Researcher: The target is high-potential iron-sulfur protein from Halochromatium salexigens: QDLPHVDPATDPTAQALKYSEDAANADRAAAARPGKPPEEQFCHNCQFVLADSGEWRPCSLFPGKAVHETGWCASWTLKAG

The starting antibody Fv, with heavy (HC) and light (LC) chains each numbered sequentially, is: VH: QVQLQESGPGLVKPSETLSLTCTVSGFPVSDGVWHWVRQAPGKGLEWLGVIFINGAALYNTPFTSRLTISVDTSKNQFSLKLSSVTAADTAVYYCARLDRVALEHWGQGTLVTVSS VL: EIVLTQSPDFQSVTPKEKVTITCRASQSVRRNLHWYQQKPDQSPKLLIKHGSELASGIPSRFSGSGSGTDFTLTINSLEAEDAATYYCQQNNQYPWTFGQGTKLEIK

Structure prediction before any mutation:
């Protein structure tokens, strides 16, 4: 089912979590999230992303919306195996 | 195993600030997404707010001016402060962790009574 | 905000019966609807996540169905230990909200 995409410019949660649709545009090194080197952190390997495939995926931190699989936010958490 | 335990004063006077702490064991508080939920005696559950891993917080609408959620990584705790309390704030307060999609880990709850 | 309305508020039930509890959302929550069980003096316990997925350690007599606005929790062959209050909860948008609860008691 097609979810509306999180809009980094207008979604207050996206602003608070510093979400970017393209992880390359995020300061991942400053967030210092553990588990993988910053350049390897993406929504597609995040604990809170709810699908294992697809370009746009539901994320429980952005209720009712989808994040881009190569995006990132400051609550990125390595997905448990 | 992740374990959560609420602590704080059980009695708070009207107009004062209710302060609670959730002590987290078996999981770094800095890696979790943490929620507070309360339940007035004989009533249902009410979501209060969330604090995200980066320290940003969102609060339920009635509480935006009175509620603060924060994290203390040195003690592996997160906390709730609710200012200007009234009898309507009497409730059991629960801390909880968002697993992936839902609140899978809960503390046992602590009753706070607001009374003169 | 999304209002969740459960039905019934209260039901007196006999062991071995099939019990159905409903939750209606004021607007679509897609499948972002979860069910919790709460026994007296205990914290809530997650039963069903994402509309129909059984949480870890939950007996298979519990099941959930529905999407959008209408959801059902079913207990097939009720056991005495299932006497509790049941809550639905949505996280399709902030703020998160709970239904008012359904209390089941054993006759």
């Amino acid at each position: 089912q097609d979810l509306p995409h999180v809009d980094p410019a207008t979604d207050p949660t996206a602003q608070a979590l510093k979400y970017s649709e393209d992880a390359a545009n995020a300061d991942r090194a400053a967030a210092a999230r553990p588990g993988k080197p910053p350049e390897e952190q993406f929504c597609h390997n995040c604990q809170f992303v709810l699908a294992d495939s697809g370009e746009w995926r539901p994320c429980s931190l952005f209720p009712g919306k989808a994040v881009h699989e190569t995006g990132w936010c400051a609550s990125w958490t390595l997905k448990a195996g | 195993q992740v374990q959560l335990q609420e602590s704080g004063p059980g009695l708070v006077k009207p107009s004062e600030t209710l302060s609670l702490t959730c002590t987290v064991s078996g999981f770094p508080v800095s890696d979790g997404v943490w929620h507070w939920v309360r339940q007035a005696p004989g009533k249902g559950l009410e979501w209060l707010g969330v604090i995200f891993i980066n320290g940003a917080a969102l609060y339920n609408t009635p509480f935006t001016s009175r509620l603060t959620i924060s994290v203390d990584t040195s003690k592996n705790q997160f906390s709730l402060k609710l200012s200007s309390v009234t009898a309507a704030d009497t409730a059991v307060y629960y801390c909880a962790r968002l697993d992936r999609v839902a609140l899978e880990h809960w503390g046992q709850g602590t009753l706070v009574t607001v009374s003169s | 905000e999304i209002v969740l309305t459960q039905s019934p508020d209260f039901q007196s039930v006999t062991p071995k019966e099939k019990v159905t509890i409903t939750c209606r959302a004021s607007q679509s929550v897609r499948r972002n609807l979860h069910w919790y069980q709460q026994k007296p003096d205990q914290s809530p316990k997650l039963l069903i996540k994402h509309g129909s997925e059984l949480a870890s350690g939950i007996p298979s007599r519990f099941s959930g169905s529905g999407s959008g606005t209408d959801f059902t929790l079913t207990i097939n062959s009720l056991e005495a230990e299932d006497a509790a209050t049941y809550y639905c909860q949505q996280n399709n948008q902030y703020p998160w909200t709970f239904g008012q609860g359904t209390k089941l008691e054993i006759k």

Modeller: All structures and outcomes here are a model's predictions, plausible but unconfirmed by measurement.

Researcher: What happens with HC D31N + LC R30S + LC Y94M?

Modeller: HC Asp31 forms a salt bridge with target Arg33, and LC Arg30 touches target Leu3. LC Tyr94 hydrogen-bonds to the target's Leu61 backbone and rests against its Pro63. The variant comes out about level, so the starting design remains the template. The pose shifts: HC Asn31 hydrogen-bonds to target Gln47, LC Ser30 grazes target Pro4, and LC Met94 meets target Pro12. Gains around the target's Thr13 and Ala16 may offset packing lost at its Phe48 and Leu61.

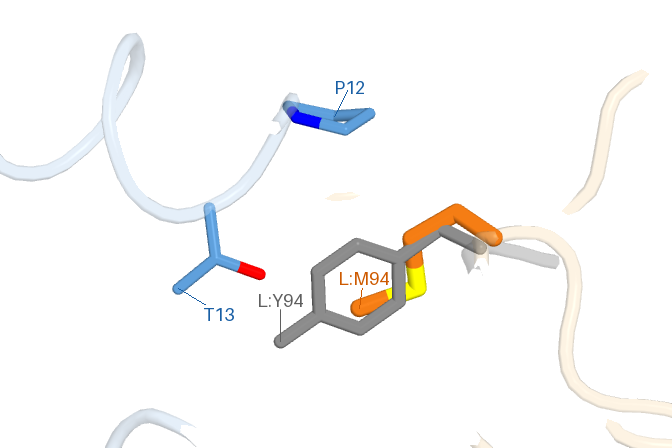
LC Y94M near target Pro12 and Thr13, with the old binder overlaid on the new pose, the old side chain gray, the new orange and the target blue. These views use one predicted model apiece and draw its polar contacts as dashes; only those that persist from model to model count as bonds in the text.

Researcher: And LC R30Y, replacing the arginine against target Leu3?

Modeller: The prediction hardly moves, and the template stays. Tyrosine keeps that contact and reaches target Gln1, but covering more of the target's N-terminus seems to add little.

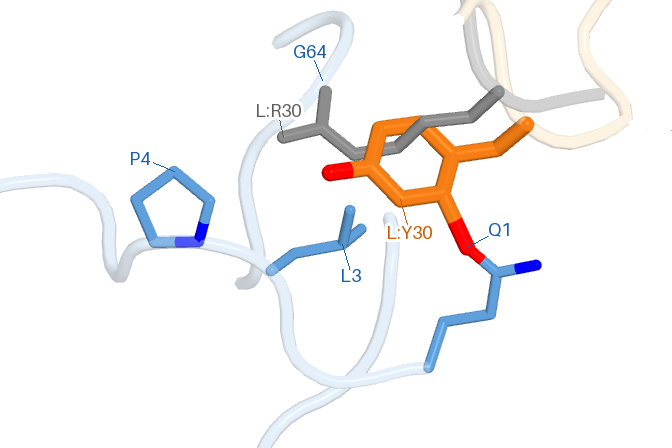
LC R30Y with target Gln1, Leu3, Pro4 and Gly64.

Researcher: HC D31E lengthens the acid paired with target Arg33. How does it fare?

Modeller: It comes out slightly ahead in the prediction and becomes the template. Glutamate gives up the salt bridge and lies against target Pro34. Its extra methylene may suit the proline ring while keeping a negative charge in the neighborhood.

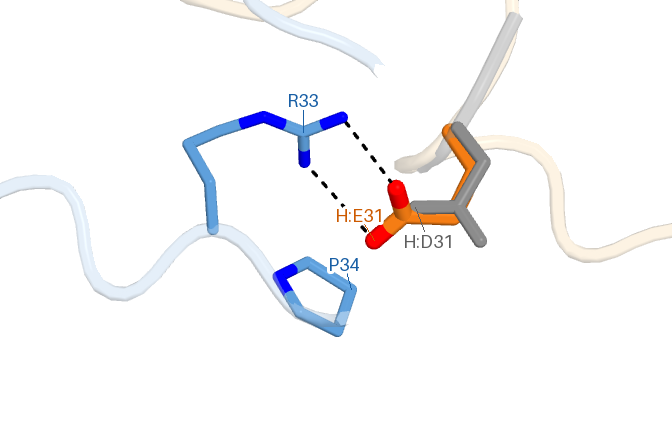
HC D31E beside target Arg33 and Pro34.

Researcher: What about HC E31R, reversing the charge beside target Pro34?

Modeller: That is expected to hurt, so glutamate stays. Arginine still touches the proline, but HC Ile53 loses target Arg33, and LC His50 loses target Leu50. Repulsion between the new arginine and target Arg33 is a plausible cause.

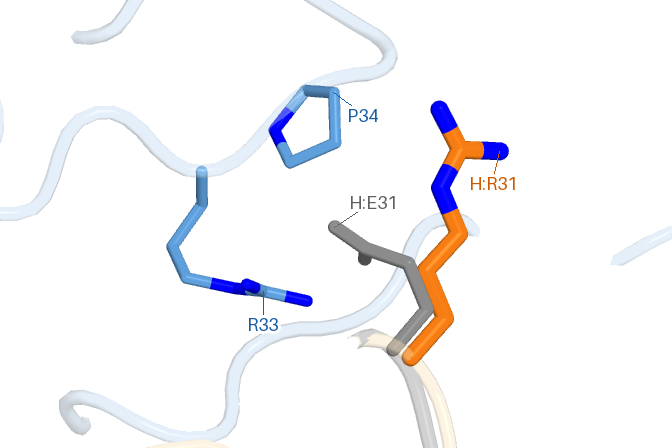
HC E31R beside target Arg33 and Pro34.

Researcher: What does HC I53N do?

Modeller: HC Ile53 sits against the target's Arg33 and Ser75, and its backbone hydrogen-bonds to that serine. With asparagine, the modelled interface deteriorates slightly, and the template is kept. The new residue hydrogen-bonds to the target's Arg33, Ser75 and Thr77, while HC Arg100 loses its bond to the target's Gln47 backbone. The added bonds may not repay the cost of stripping water from an amide.

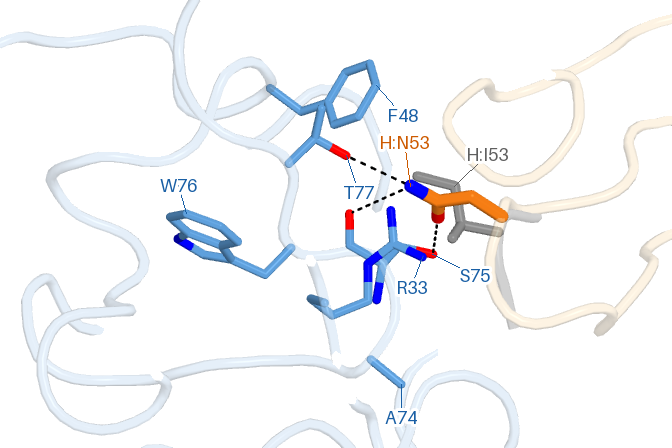
HC I53N among target Arg33, Phe48, Ser75 and Thr77.

Researcher: HC P28S changes a residue with no lasting target contact. Does it matter?

Modeller: The predicted effect is neutral, and proline stays. Serine makes no lasting contact either. Elsewhere, HC Arg100 loses its bonds to the target backbone at Gln47 and Val49 but moves clear of the target's positive Lys79, and HC Asp99 gains a backbone bond to target Gln47. These changes may cancel.

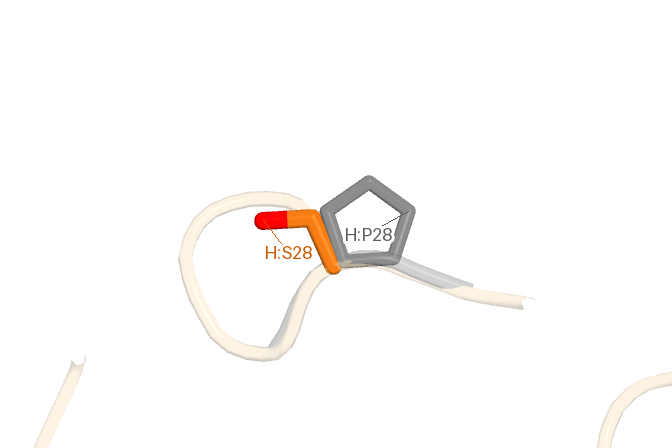
HC P28S, with no target residue near enough to draw.

Researcher: And LC H50V, where the histidine leans on target Leu50?

Modeller: The modelled interface improves slightly, so valine joins HC Glu31 in the template. It has no persistent contact with the target, which leaves the gain unexplained.

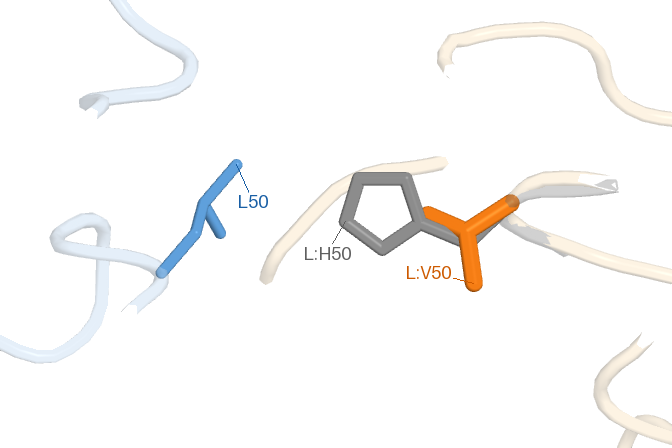
LC H50V near target Leu50.

Researcher: LC Asn92 shares a backbone-to-backbone hydrogen bond with target Gly64. What follows from LC N92L?

Modeller: The variant falls far behind in the prediction and is dropped. Leucine keeps the bond and adds packing against the glycine, but HC Val33, HC Ile53 and HC Leu98 lose the target's Leu61, Arg33 and Phe48, respectively. Those distant losses probably matter, though why leucine brings them about is unclear.

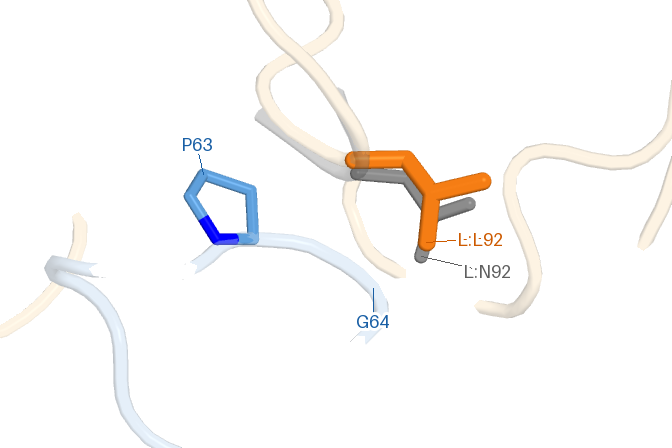
LC N92L beside target Pro63 and Gly64.

Researcher: HC I53L puts an isomer in place of the isoleucine against target Arg33 and Ser75. What changes?

Modeller: The result is roughly a tie, so isoleucine remains. Leucine preserves both contacts and the backbone bond, as its similar size and nonpolar character would suggest. HC Arg100 meanwhile trades packing against target Gln47 for a salt bridge with target Asp52.

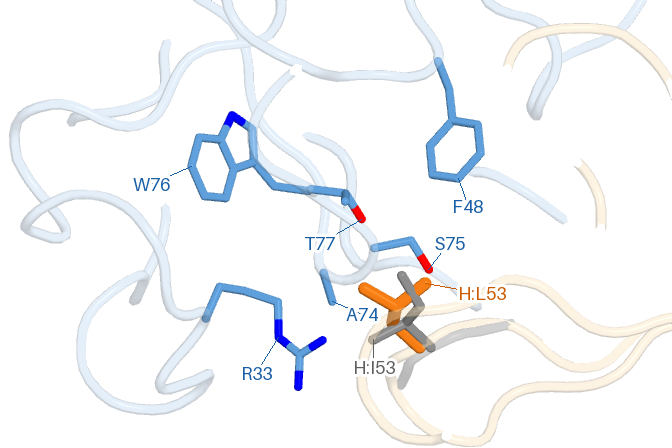
HC I53L among target Arg33, Phe48, Ser75 and Thr77.

Researcher: How about HC I53Y + HC R100H + LC Y94S?

Modeller: HC Ile53 touches target Arg33 and Ser75, and LC Tyr94 touches target Leu61 and Pro63. HC Arg100 lies along the target's Gln47 and Leu50 and hydrogen-bonds with its Val49 and Ser60. The predicted effect is strongly negative, and the template stands. The binder cannot be placed reliably, so its new contacts are unknown. Disturbing several contact regions together may be too much, but no single substitution can be blamed.

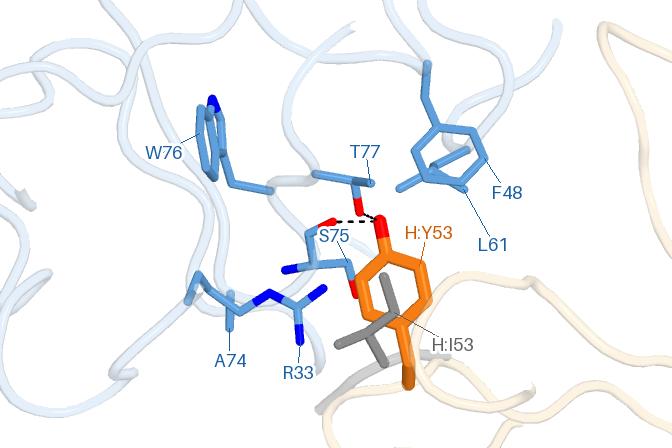
HC I53Y with target Arg33, Phe48, Leu61 and Ser75.

Researcher: What of HC L58I, at the leucine touching target Thr13?

Modeller: It makes no appreciable difference to the prediction and is not kept. Isoleucine touches the same threonine, and HC Asp99 gains a backbone bond to target Gln47. Either branching pattern seems to fit.

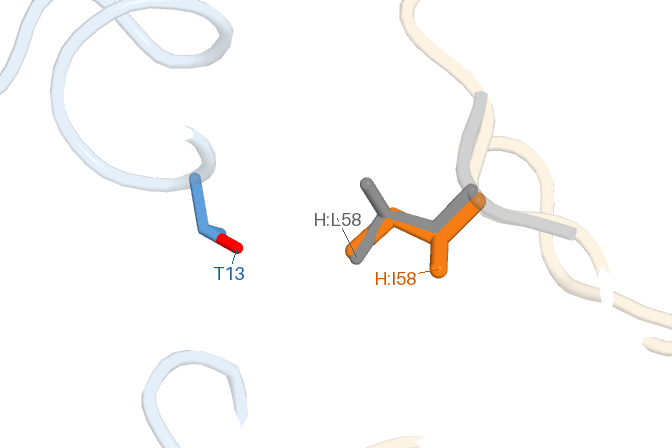
HC L58I next to target Thr13.

Researcher: HC E31D shortens the glutamate on target Pro34 back to aspartate. How does that compare?

Modeller: It comes out even, and the template keeps glutamate. The salt bridge to target Arg33 returns, and HC Arg100 switches a hydrogen bond from the target's Val49 backbone to that of its Leu50. The two acids appear to be close alternatives.

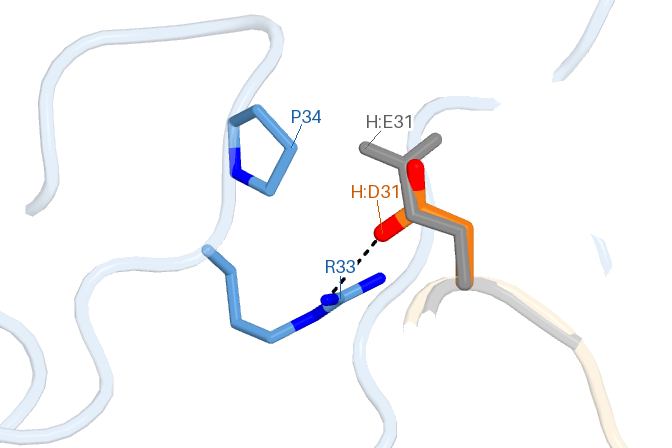
HC E31D beside target Arg33 and Pro34.

Researcher: And LC N92F, at the asparagine whose backbone pairs with target Gly64?

Modeller: The modelled interface holds steady, and asparagine stays. Phenylalanine retains the bond and rests against the target's Leu3 and Gly64, without the heavy-chain losses seen with leucine. Since a large nonpolar ring is tolerated, neither bulk nor lost polarity alone seems to explain leucine's result.

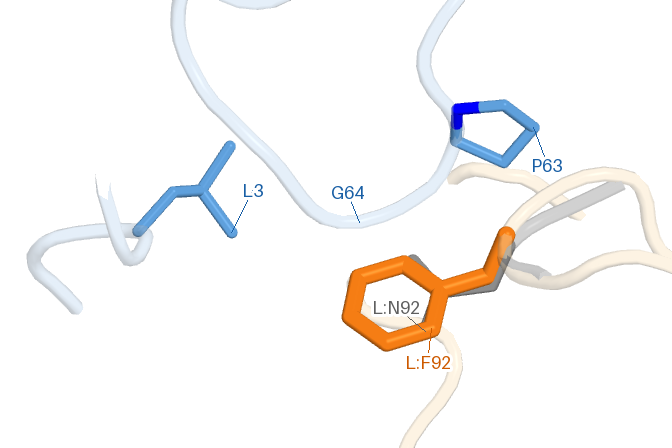
LC N92F with target Leu3, Pro63 and Gly64.

Researcher: HC Asn54 hydrogen-bonds to the target's Ala16 backbone and touches its Ala74. What does HC N54Q do?

Modeller: It is expected neither to help nor to hurt, so the template is unchanged. The longer amide keeps the contact with target Ala74 but loses the hydrogen bond, which suggests that this bond contributes little.

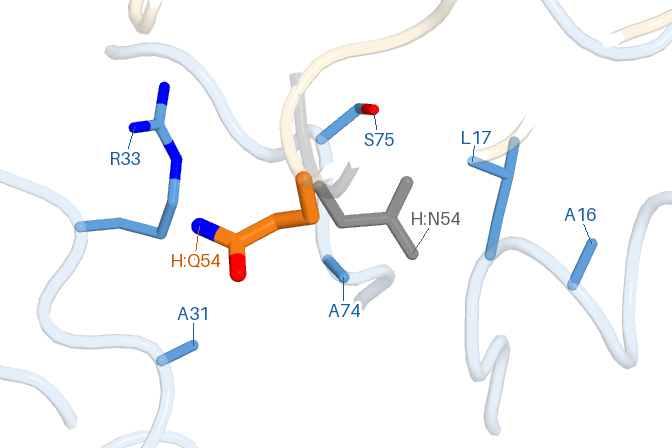
HC N54Q near target Ala16, Leu17 and Ala74.

Researcher: What comes of HC F52L + HC A56M + HC R100A?

Modeller: HC Phe52 covers target Leu17 and Leu61, HC Ala56 meets target Ala16, and HC Arg100 engages target Gln47, Val49, Leu50 and Ser60. The modelled interface deteriorates sharply, and the variant is discarded. No dependable pose emerges. Losing the ring, crowding a small site or truncating the arginine could each contribute. Both variants replacing HC Arg100 fare badly, but neither isolates it.

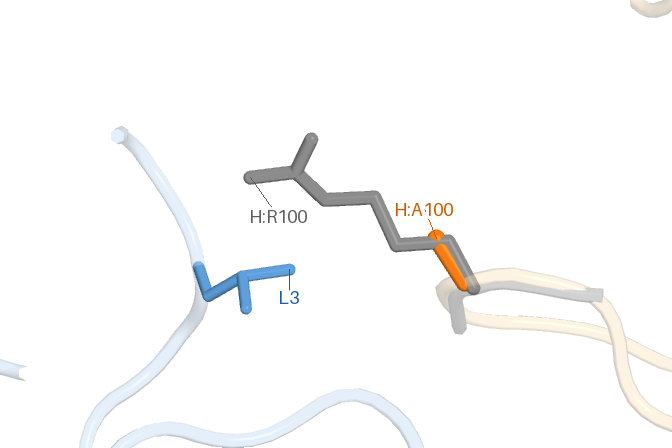
HC R100A with target Leu3, the old binder overlaid on the new pose.

Researcher: What about HC E31D + LC V50H + LC W96Y?

Modeller: HC Glu31 lies against target Pro34, LC Val50 has no stable contact, and LC Trp96 only brushes target Pro63. This variant comes out ahead in the prediction and becomes the template. HC Asp31 regains the salt bridge with target Arg33, LC His50 grazes target Leu50, and LC Tyr96 just reaches target Ser60, while HC Val101 loses target Leu50. The first two substitutions restore starting residues, which points to the tyrosine. Its smaller ring may let neighboring loops settle, though such faint contacts do not explain the gain.

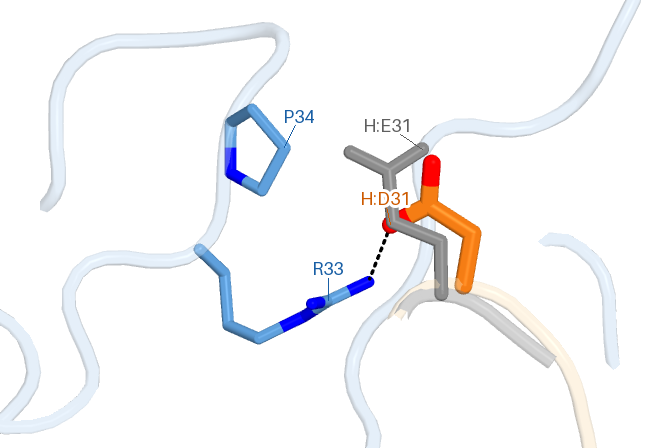
HC E31D, one of the combined substitutions, beside target Arg33 and Pro34.

Researcher: On this template, how does HC I53L fare, again replacing the isoleucine against target Arg33 and Ser75?

Modeller: Here the predicted effect is negative, so isoleucine stays. Leucine reproduces the local contacts and HC Val101 regains target Leu50, but HC Arg100 loses its bond to the target's Gln47 backbone, and LC Tyr94 loses its packing against target Leu61. Tolerance of leucine apparently depends on the surrounding sequence.

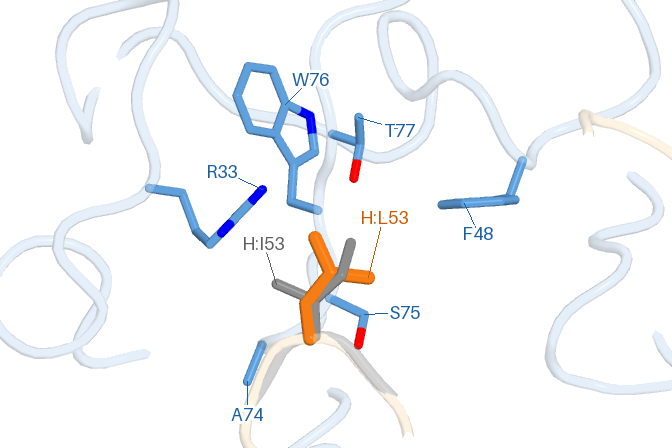
HC I53L with target Arg33, Phe48, Ser75 and Thr77.

Researcher: Which design is best overall?

Modeller: The current template: VH: QVQLQESGPGLVKPSETLSLTCTVSGFPVSDGVWHWVRQAPGKGLEWLGVIFINGAALYNTPFTSRLTISVDTSKNQFSLKLSSVTAADTAVYYCARLDRVALEHWGQGTLVTVSS VL: EIVLTQSPDFQSVTPKEKVTITCRASQSVRRNLHWYQQKPDQSPKLLIKHGSELASGIPSRFSGSGSGTDFTLTINSLEAEDAATYYCQQNNQYPYTFGQGTKLEIK

It comes out far ahead of the start in the prediction, with a confidently modelled interface. Because HC D31E and LC H50V are both reversed, LC W96Y is the only difference from the start and accounts for that advantage.

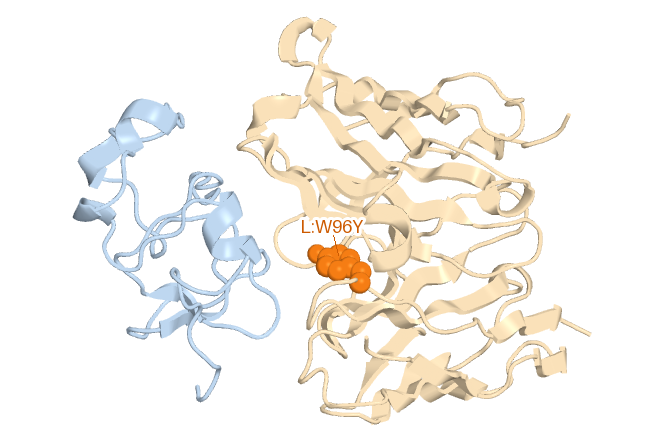
The whole final complex, with the target pale blue, the binder pale orange and the LC W96Y side chain as orange spheres.

Researcher: So what does this target want from a binder?

Modeller: The predictions favor nonpolar cover for the target's Leu17, Phe48 and Leu61, supplied by HC Val33, HC Phe52 and HC Leu98. Near target Arg33, they favor either acid at HC 31 and isoleucine at HC 53. The best design also hydrogen-bonds to the target's loop backbones through HC Arg100, LC Tyr94 and the backbone of LC Asn92. At LC 96, tyrosine is preferred to tryptophan despite scarcely touching the target.

There is some latitude at LC 30, HC 28, HC 54 and HC 58. The predictions disfavor arginine at HC 31, leucine at LC 92 and the combinations that replace HC Arg100 along with an aromatic contact. At HC 53, asparagine is mildly unfavorable and leucine is unreliable. Extra local contacts are no assurance of better predicted binding, especially when packing is lost elsewhere.